How does an antibody grip a mostly helical surface where oily leucines sit beside charged side chains and backbone groups that need hydrogen bonds? That is the problem posed by this site on a DUF1858 domain-containing protein from Euryarchaeota archaeon RBG_16_68_12.

The target sequence: MRPARPAKRSARITGKEAVHDLAERDPGLRLALLSYGICGCCVGDAPLADAAAQRGVDLKSLLKELNALV

The starting antibody Fv: VH: EVQLVQSGAEVKKPGESLKISCKGSGYTFKSDVIGWVRQMPGKGLEWMGFINLYFSRSNYAPSFQGQVTISADKSISTAYLQWSSLKASDTAMYYCARDLSRSNLGEFHSWGQGTLVTVSS VL: DIQMTQSPSSLSASVGDRVTITCRASQSVGSYLAWYQQKPGKAPKLLIYAASSLESGVPSRFSGSGSGTDFTLTISSLQPEDFATYYCQQTEYSDMTFGQGTKVEIK

The two are predicted to dock like this:
Amino acid sequence: MRPARPAKRSARITGKEAVHDLAERDPGLRLALLSYGICGCCVGDAPLADAAAQRGVDLKSLLKELNALV
Amino acid sequence: EVQLVQSGAEVKKPGESLKISCKGSGYTFKSDVIGWVRQMPGKGLEWMGFINLYFSRSNYAPSFQGQVTISADKSISTAYLQWSSLKASDTAMYYCARDLSRSNLGEFHSWGQGTLVTVSS
Amino acid sequence: DIQMTQSPSSLSASVGDRVTITCRASQSVGSYLAWYQQKPGKAPKLLIYAASSLESGVPSRFSGSGSGTDFTLTISSLQPEDFATYYCQQTEYSDMTFGQGTKVEIK
Repeated sequence: MRPARPAKRSARITGKEAVHDLAERDPGLRLALLSYGICGCCVGDAPLADAAAQRGVDLKSLLKELNALV
Repeated sequence: EVQLVQSGAEVKKPGESLKISCKGSGYTFKSDVIGWVRQMPGKGLEWMGFINLYFSRSNYAPSFQGQVTISADKSISTAYLQWSSLKASDTAMYYCARDLSRSNLGEFHSWGQGTLVTVSS
Repeated sequence: DIQMTQSPSSLSASVGDRVTITCRASQSVGSYLAWYQQKPGKAPKLLIYAASSLESGVPSRFSGSGSGTDFTLTISSLQPEDFATYYCQQTEYSDMTFGQGTKVEIK
């Protein structure tokens, strides 16, 4: 069986975080990011906001979804 | 273990539309993801794309983008795969699979029984 | 676009044999690699996730190893119920490609 659920009170995601740090810090966010075409491996140390902009993803909507998951 | 139940086999003609379903448990978590996989007769597994059930956001494999629509109804924990105009080359078994991992590693622990779609003149 | 290449495409083996199947990614997928077993007319079954973690309920004769681009599934002592087709799948990228499969047949 899989271990416990993600922590309920993770720090708010602002878009300034490096994508790979977010995926590493909270693996539950990883698949949500992948659904936007954002993978930690392919964006390196880029901030989430920059990765979203590069892909034409609305940052406000992305942050709303990611913060709903934490 | 969550059980995925797919809609029944379909026999269709080219040009017809089709929507098949994949139903999970009654509750939809915000992290719930359903993937769709095609297997043509005698061939291997092909990733088609996935959808987050709660947010209804989908991502398509490049060869399936624009070829199918993946959608969801979170109120009944159901994902859908649909074609607006079937081709004979759409003849295949279609599986849905769910990532039950709380780590969201893209590890598909639970699979539907498959829906056989046959498209012939 | 990530290509996953399995080797061999098929093999014949006897009960009790050690079986090794490889999967090569066209670029690094880290440890985001899963192995599935599929029997005719049945849905795939997850065996190994995260390259080397054994799924609950899967016999310990199955093991996975590797990271980056080169991965191996090993069956230490093949059993009659292990005759099936095996697939790797990468999940590092959103296009979660499968390998082409390896059919394990009775000799």

All structures and binding effects here are computed, not measured. Antibody residues carry H: for the heavy chain or L: for the light, and target residues have no prefix. Numbering runs sequentially along each chain.

Do glutamate in place of H:Asn59 and threonine in place of H:Ser103 make the binder less effective?

Prediction: Yes, far less effective than the start. H:Asn59 rests against Ser35 and hydrogen-bonds to its backbone, while H:Ser103 only grazes Pro27. Glutamate may lack a needed hydrogen-bond donor, but the variant has no reliable pose to check. The start remains the running best.

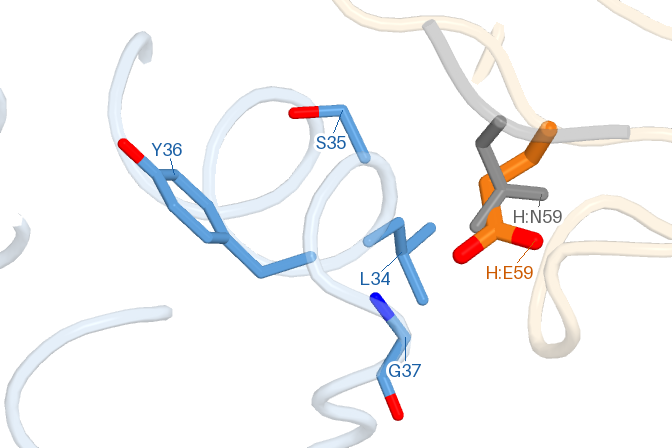
Glutamate in place of H:Asn59 near Leu34 and Ser35, with the old side chain gray, the new one orange and the target blue. In every panel, a dashed line is a polar contact in that particular model; only those that persist from model to model count as bonds in the text.

Are phenylalanine in place of H:Asn52 and threonine in place of H:Ser103 favourable for binding?

Prediction: Yes, strongly favourable, and both enter the running best. H:Asn52 hardly reached Glu65, whereas the ring lies against Leu31, Ala32 and Leu69. H:Thr103 makes no lasting contact. Elsewhere a few contacts lapse, but H:Lys30 and H:Tyr54 gain Leu69, and H:Ser31 gains Gly28. Covering the hydrophobic patch is the likely benefit, although this trial does not separate the replacements.

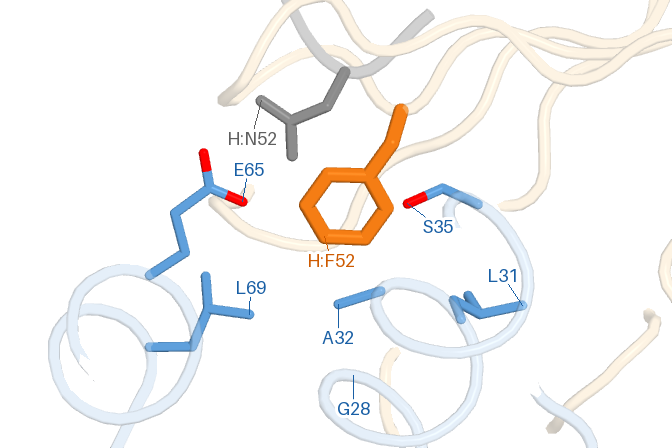
Phenylalanine in place of H:Asn52, with Leu31, Ala32, Glu65 and Leu69.

Do leucine in place of H:Asn59 and phenylalanine in place of L:Thr91 damage the interface?

Prediction: Yes, binding likely suffers. In the running best, H:Asn59 hydrogen-bonds to the Leu34 backbone; leucine cannot, and meets Gly37 instead. L:Phe91 preserves the bond from its own backbone to Arg30. The pose shifts, taking H:Lys30 and H:Ser31 away from their partners.

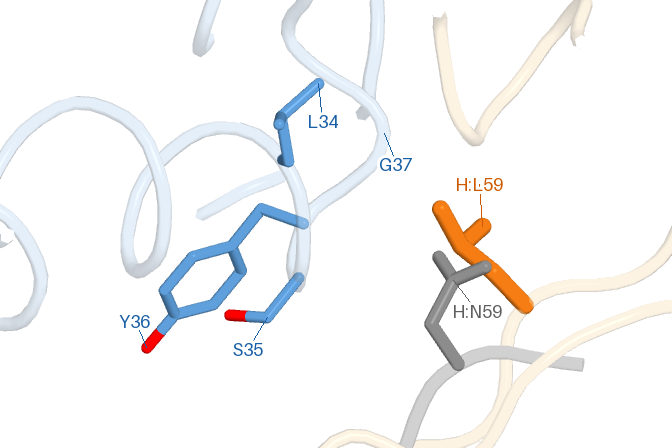
Leucine in place of H:Asn59, with Leu34, Ser35 and Gly37.

What should valine in place of H:Phe55 and aspartate in place of H:Asn59 do to binding strength?

Prediction: Probably weaken it greatly. No dependable pose emerges. Valine may be too short to span Glu65 and Leu69 as the ring does, and aspartate lacks asparagine's hydrogen-bond donor.

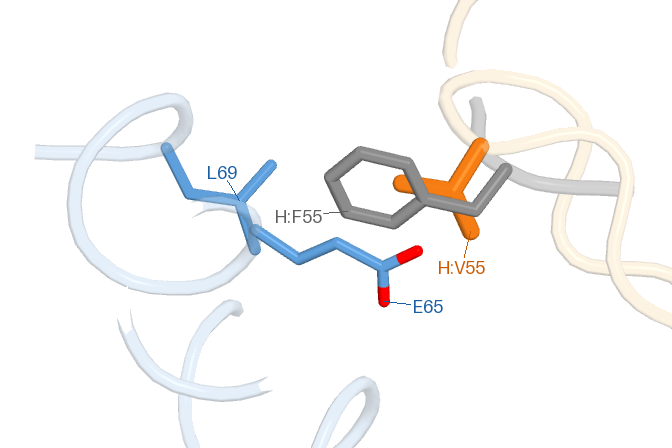
Valine in place of H:Phe55, overlaid on the earlier pose beside Glu65 and Leu69.

Do arginine in place of H:Leu105 and isoleucine in place of L:Tyr32 render the binder less effective?

Prediction: No, about equally effective, so the running best stands. H:Leu105 only brushed Pro27 and Arg30, while H:Arg105 bonds to Arg30 through its own backbone. Isoleucine gives up most of tyrosine's contact with Arg30, so gain and loss may cancel.

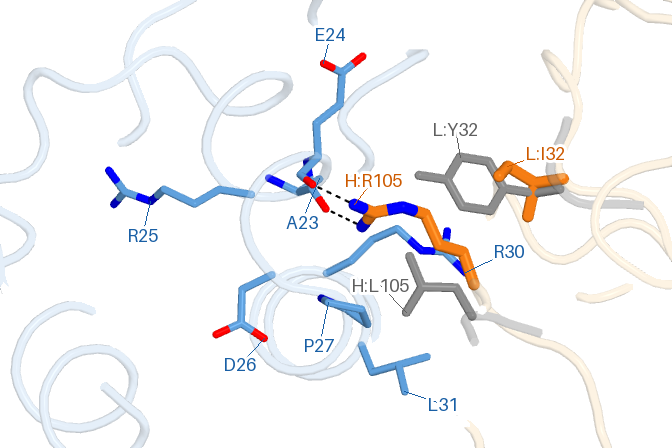
Arginine in place of H:Leu105 and isoleucine in place of L:Tyr32, with Pro27 and Arg30.

Would aspartate in place of L:Glu92 and threonine in place of L:Ser94 be a favourable change?

Prediction: No, unfavourable. The shorter acid still touches Cys41 but no longer bonds to its backbone. Threonine leans on Leu34 and Gly37, without serine's bond to the Leu34 backbone. Packing seems a poor substitute for these hydrogen bonds.

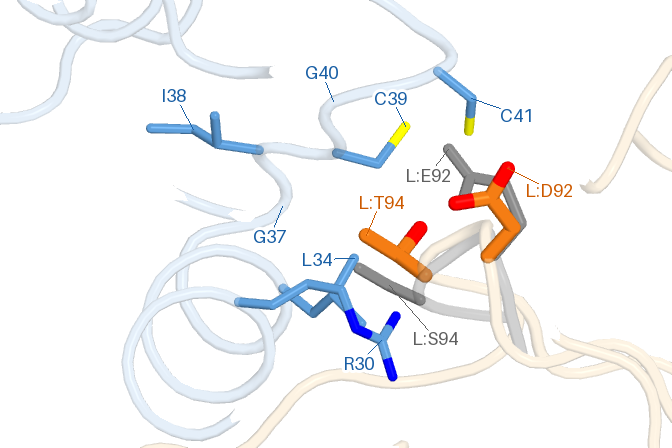
Aspartate in place of L:Glu92 and threonine in place of L:Ser94, with Leu34, Gly37 and Cys41.

Is the interface harmed by alanine in place of H:Ser31 and tyrosine in place of H:Phe50?

Prediction: Yes, binding likely suffers badly. H:Ser31 sits against Gly28, and H:Phe50 against Leu34 and Ser35. An added hydroxyl might be hard to bury there, but without a trustworthy pose the cause stays open.

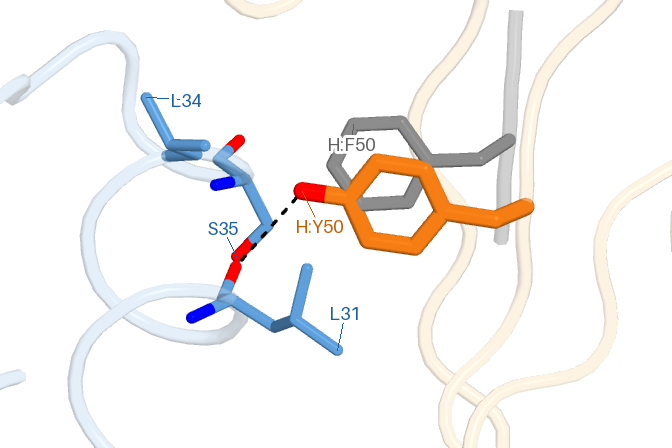
Tyrosine in place of H:Phe50, with Leu31, Leu34 and Ser35.

What would you expect from histidine in place of H:Phe50 and tyrosine in place of H:Phe55?

Prediction: Probably much weaker binding. The smaller, more polar histidine loses hold of Leu34 and Ser35. The ring at H:55 leaves Glu65 and Leu69 for Ala32 and Ser35 as the binder shifts, and contacts from H:Lys30 and H:Ser31 disappear. Either replacement could drive the movement.

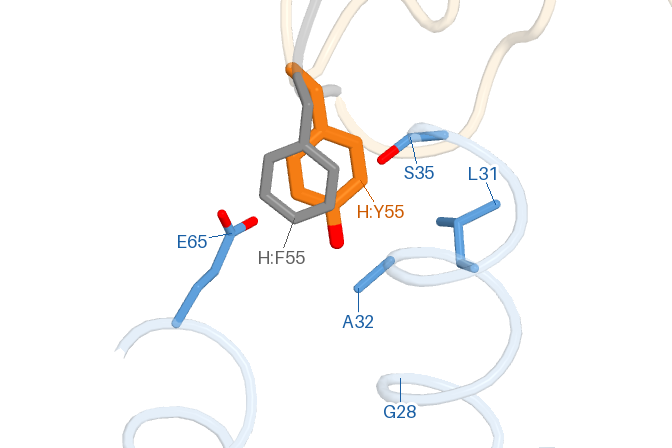
Tyrosine in place of H:Phe55 near Ala32, Ser35 and Glu65, with the old binder overlaid on the new pose.

Do tyrosine in place of H:Phe52 and glutamate in place of H:Arg102 make binding less effective?

Prediction: Yes, less effective. Tyrosine keeps Leu31 and Ala32 but loses Leu69, perhaps because its hydroxyl suits the oily patch poorly. H:Arg102 had no stable contact, and glutamate merely skims Pro27.

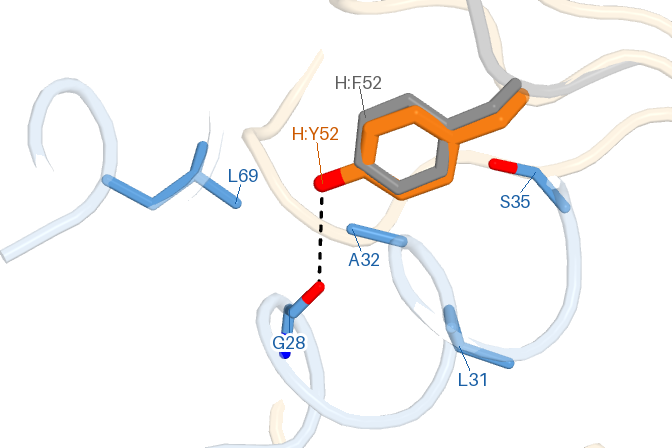
Tyrosine in place of H:Phe52, with Leu31, Ala32 and Leu69.

Is it favourable to put leucine in place of H:Val33 and tyrosine in place of L:Glu92?

Prediction: No, highly unfavourable. Leucine still meets Leu31, and tyrosine retains the packing and backbone bond with Cys41, so these contacts do not explain the drop. Removing a negative charge near Arg30 may matter, as may losing the H:Ser31 contact with Gly28 and the L:Ser94 bond to Leu34.

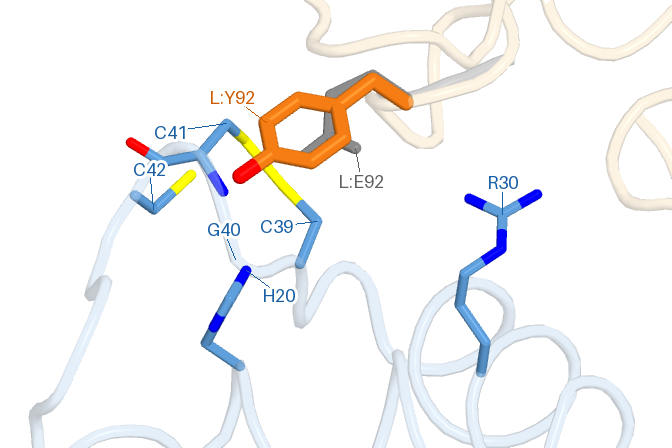
Tyrosine in place of L:Glu92, with Arg30 and Cys41.

Would asparagine in place of H:Phe52 and glutamate in place of H:Arg102 damage the interface?

Prediction: Yes, binding likely suffers severely. The ring covering Leu31, Ala32 and Leu69 is gone, and no convincing pose remains. The same H:Glu102 did less harm alongside H:Tyr52, which suggests that an aromatic ring matters here.

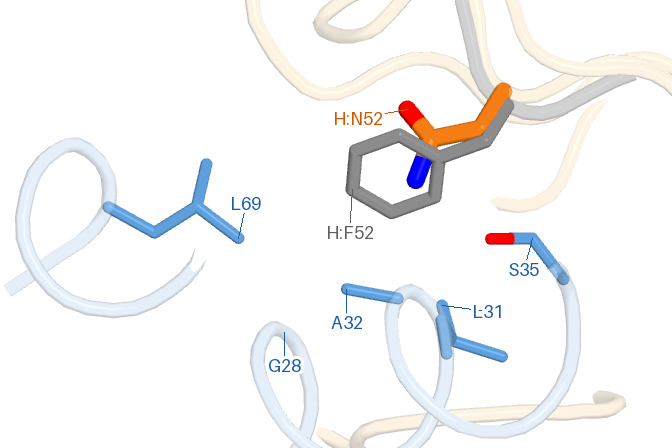
Asparagine in place of H:Phe52, overlaid on the earlier pose beside Leu31, Ala32 and Leu69.

How should arginine in place of H:Tyr54 and asparagine in place of H:Asp99 affect binding, if at all?

Prediction: Probably strengthen it, and both join the running best. Arginine lies against Leu69 as tyrosine did, asparagine grazes Leu31 as aspartate did, and H:Lys30 loses its bond to the Ala68 backbone. The contacts leave the gain unexplained, though shedding a charge beside hydrophobic Leu31 could help.

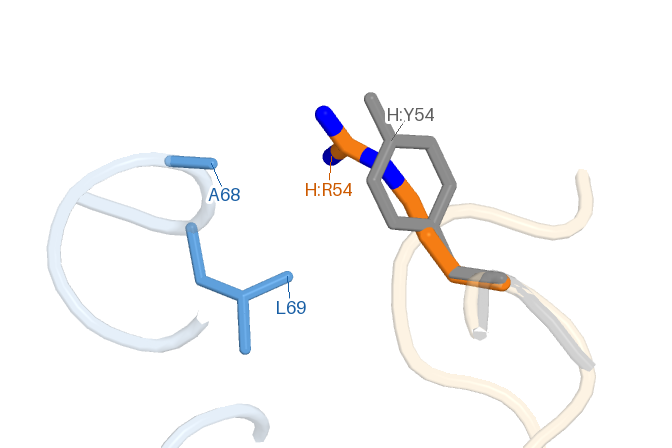
Arginine in place of H:Tyr54, with Ala68 and Leu69.

Do tyrosine in place of H:Arg54 and tryptophan in place of H:His109 leave the binder less effective?

Prediction: No, about as effective, and neither is carried forward. Tyrosine keeps the Leu69 contact, H:Lys30 regains its bond to Ala68, and neither residue at H:109 steadily touches the target. This hints that H:Arg54 is dispensable, although tryptophan could mask a difference.

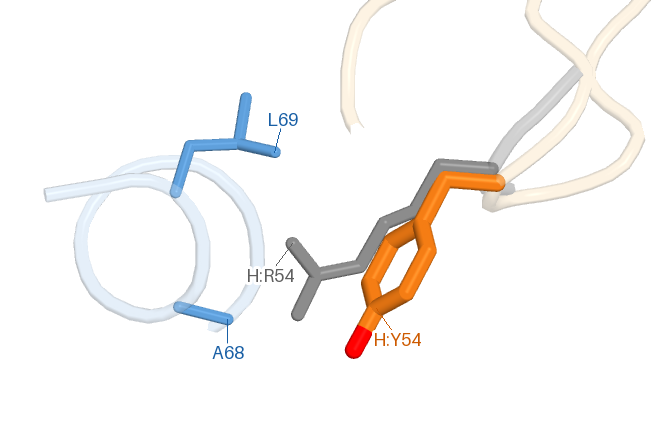
Tyrosine in place of H:Arg54, with Ala68 and Leu69.

Are tryptophan in place of H:Phe50 and valine in place of L:Gly30 favourable replacements?

Prediction: No, very unfavourable. Tryptophan adds Leu31 to the existing Leu34 and Ser35 contacts, while L:30 stays unengaged. However, H:Phe52 loses Leu69, H:Arg57 loses its packing against Ser35, and L:Ser94 loses its bond to Leu34. The bigger ring may gain surface at its neighbours' expense.

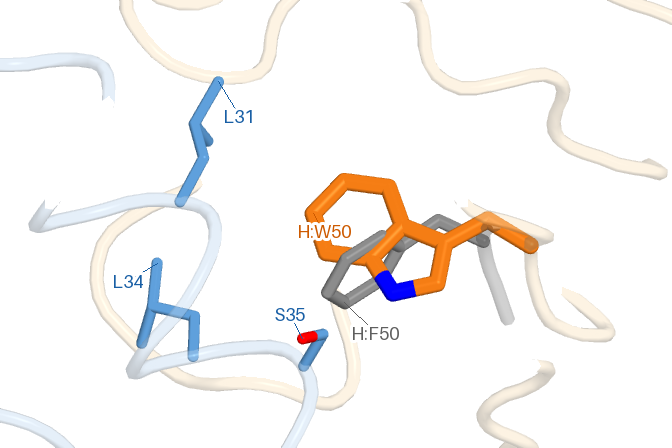
Tryptophan in place of H:Phe50, with Leu31, Leu34 and Ser35.

Do aspartate in place of L:Tyr32 and phenylalanine in place of L:Tyr93 hurt the interface?

Prediction: Yes, binding likely suffers greatly. Aspartate trades tyrosine's packing against Arg30 for a salt bridge, but L:Glu92 loses its own bridge to that arginine, so the acids may compete. L:Phe93 still covers Cys39 and Cys42, while L:Ser94 loses its bond to Leu34.

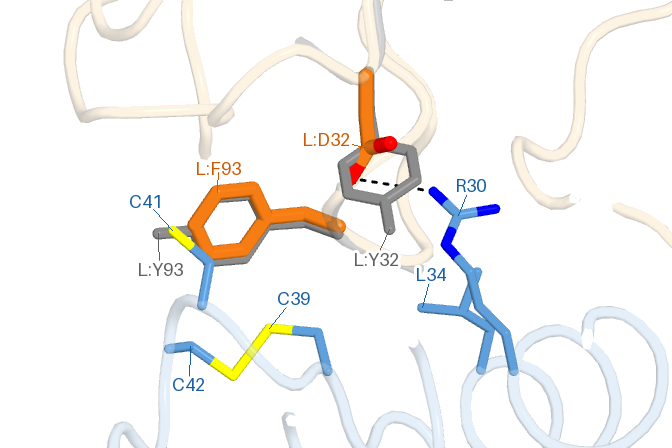
Phenylalanine in place of L:Tyr93 and aspartate in place of L:Tyr32, with Arg30, Cys39 and Cys42.

The best design overall carries H:Phe52, H:Arg54, H:Asn99 and H:Thr103. It is predicted to bind far better than the start, with moderate confidence in its modelled interface.

Its sequence: VH: EVQLVQSGAEVKKPGESLKISCKGSGYTFKSDVIGWVRQMPGKGLEWMGFIFLRFSRSNYAPSFQGQVTISADKSISTAYLQWSSLKASDTAMYYCARNLSRTNLGEFHSWGQGTLVTVSS VL: DIQMTQSPSSLSASVGDRVTITCRASQSVGSYLAWYQQKPGKAPKLLIYAASSLESGVPSRFSGSGSGTDFTLTISSLQPEDFATYYCQQTEYSDMTFGQGTKVEIK

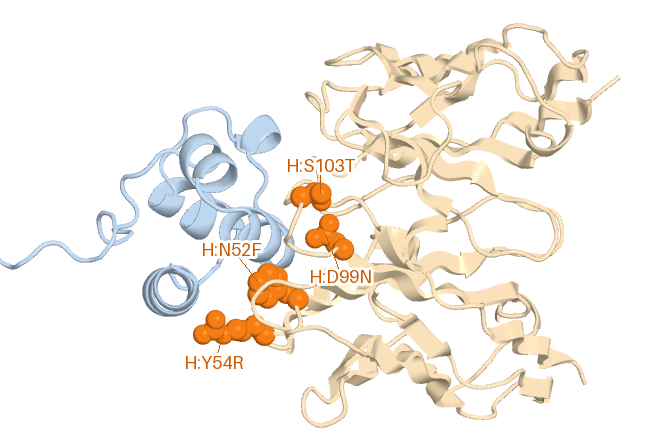
The final complex, with the target pale blue, the binder pale orange and side chains that differ from the start as orange spheres.

For this target, the predictions favour hydrophobic cover over the helical face: H:Phe52 on Leu31, Ala32 and Leu69, H:Phe50 on Leu34 and Ser35, and H:Phe55 on Glu65 and Leu69. Beside them, H:54 reaches Leu69 with either arginine or tyrosine.

Around that core they favour well-fitted polar groups: a neutral amide at H:59, serine at L:94 for the Leu34 backbone, and glutamate at L:92 for Arg30 and Cys41. H:Arg57 pairs with Glu65 and bonds to Tyr36, though no trial replaces it.

Because replacements come in pairs, individual blame is tentative. Still, the predictions argue against shrinking, enlarging or hydroxylating the core phenylalanines, placing an acid at H:59 or L:32, and trading hydrogen bonds to the target's backbone for extra packing.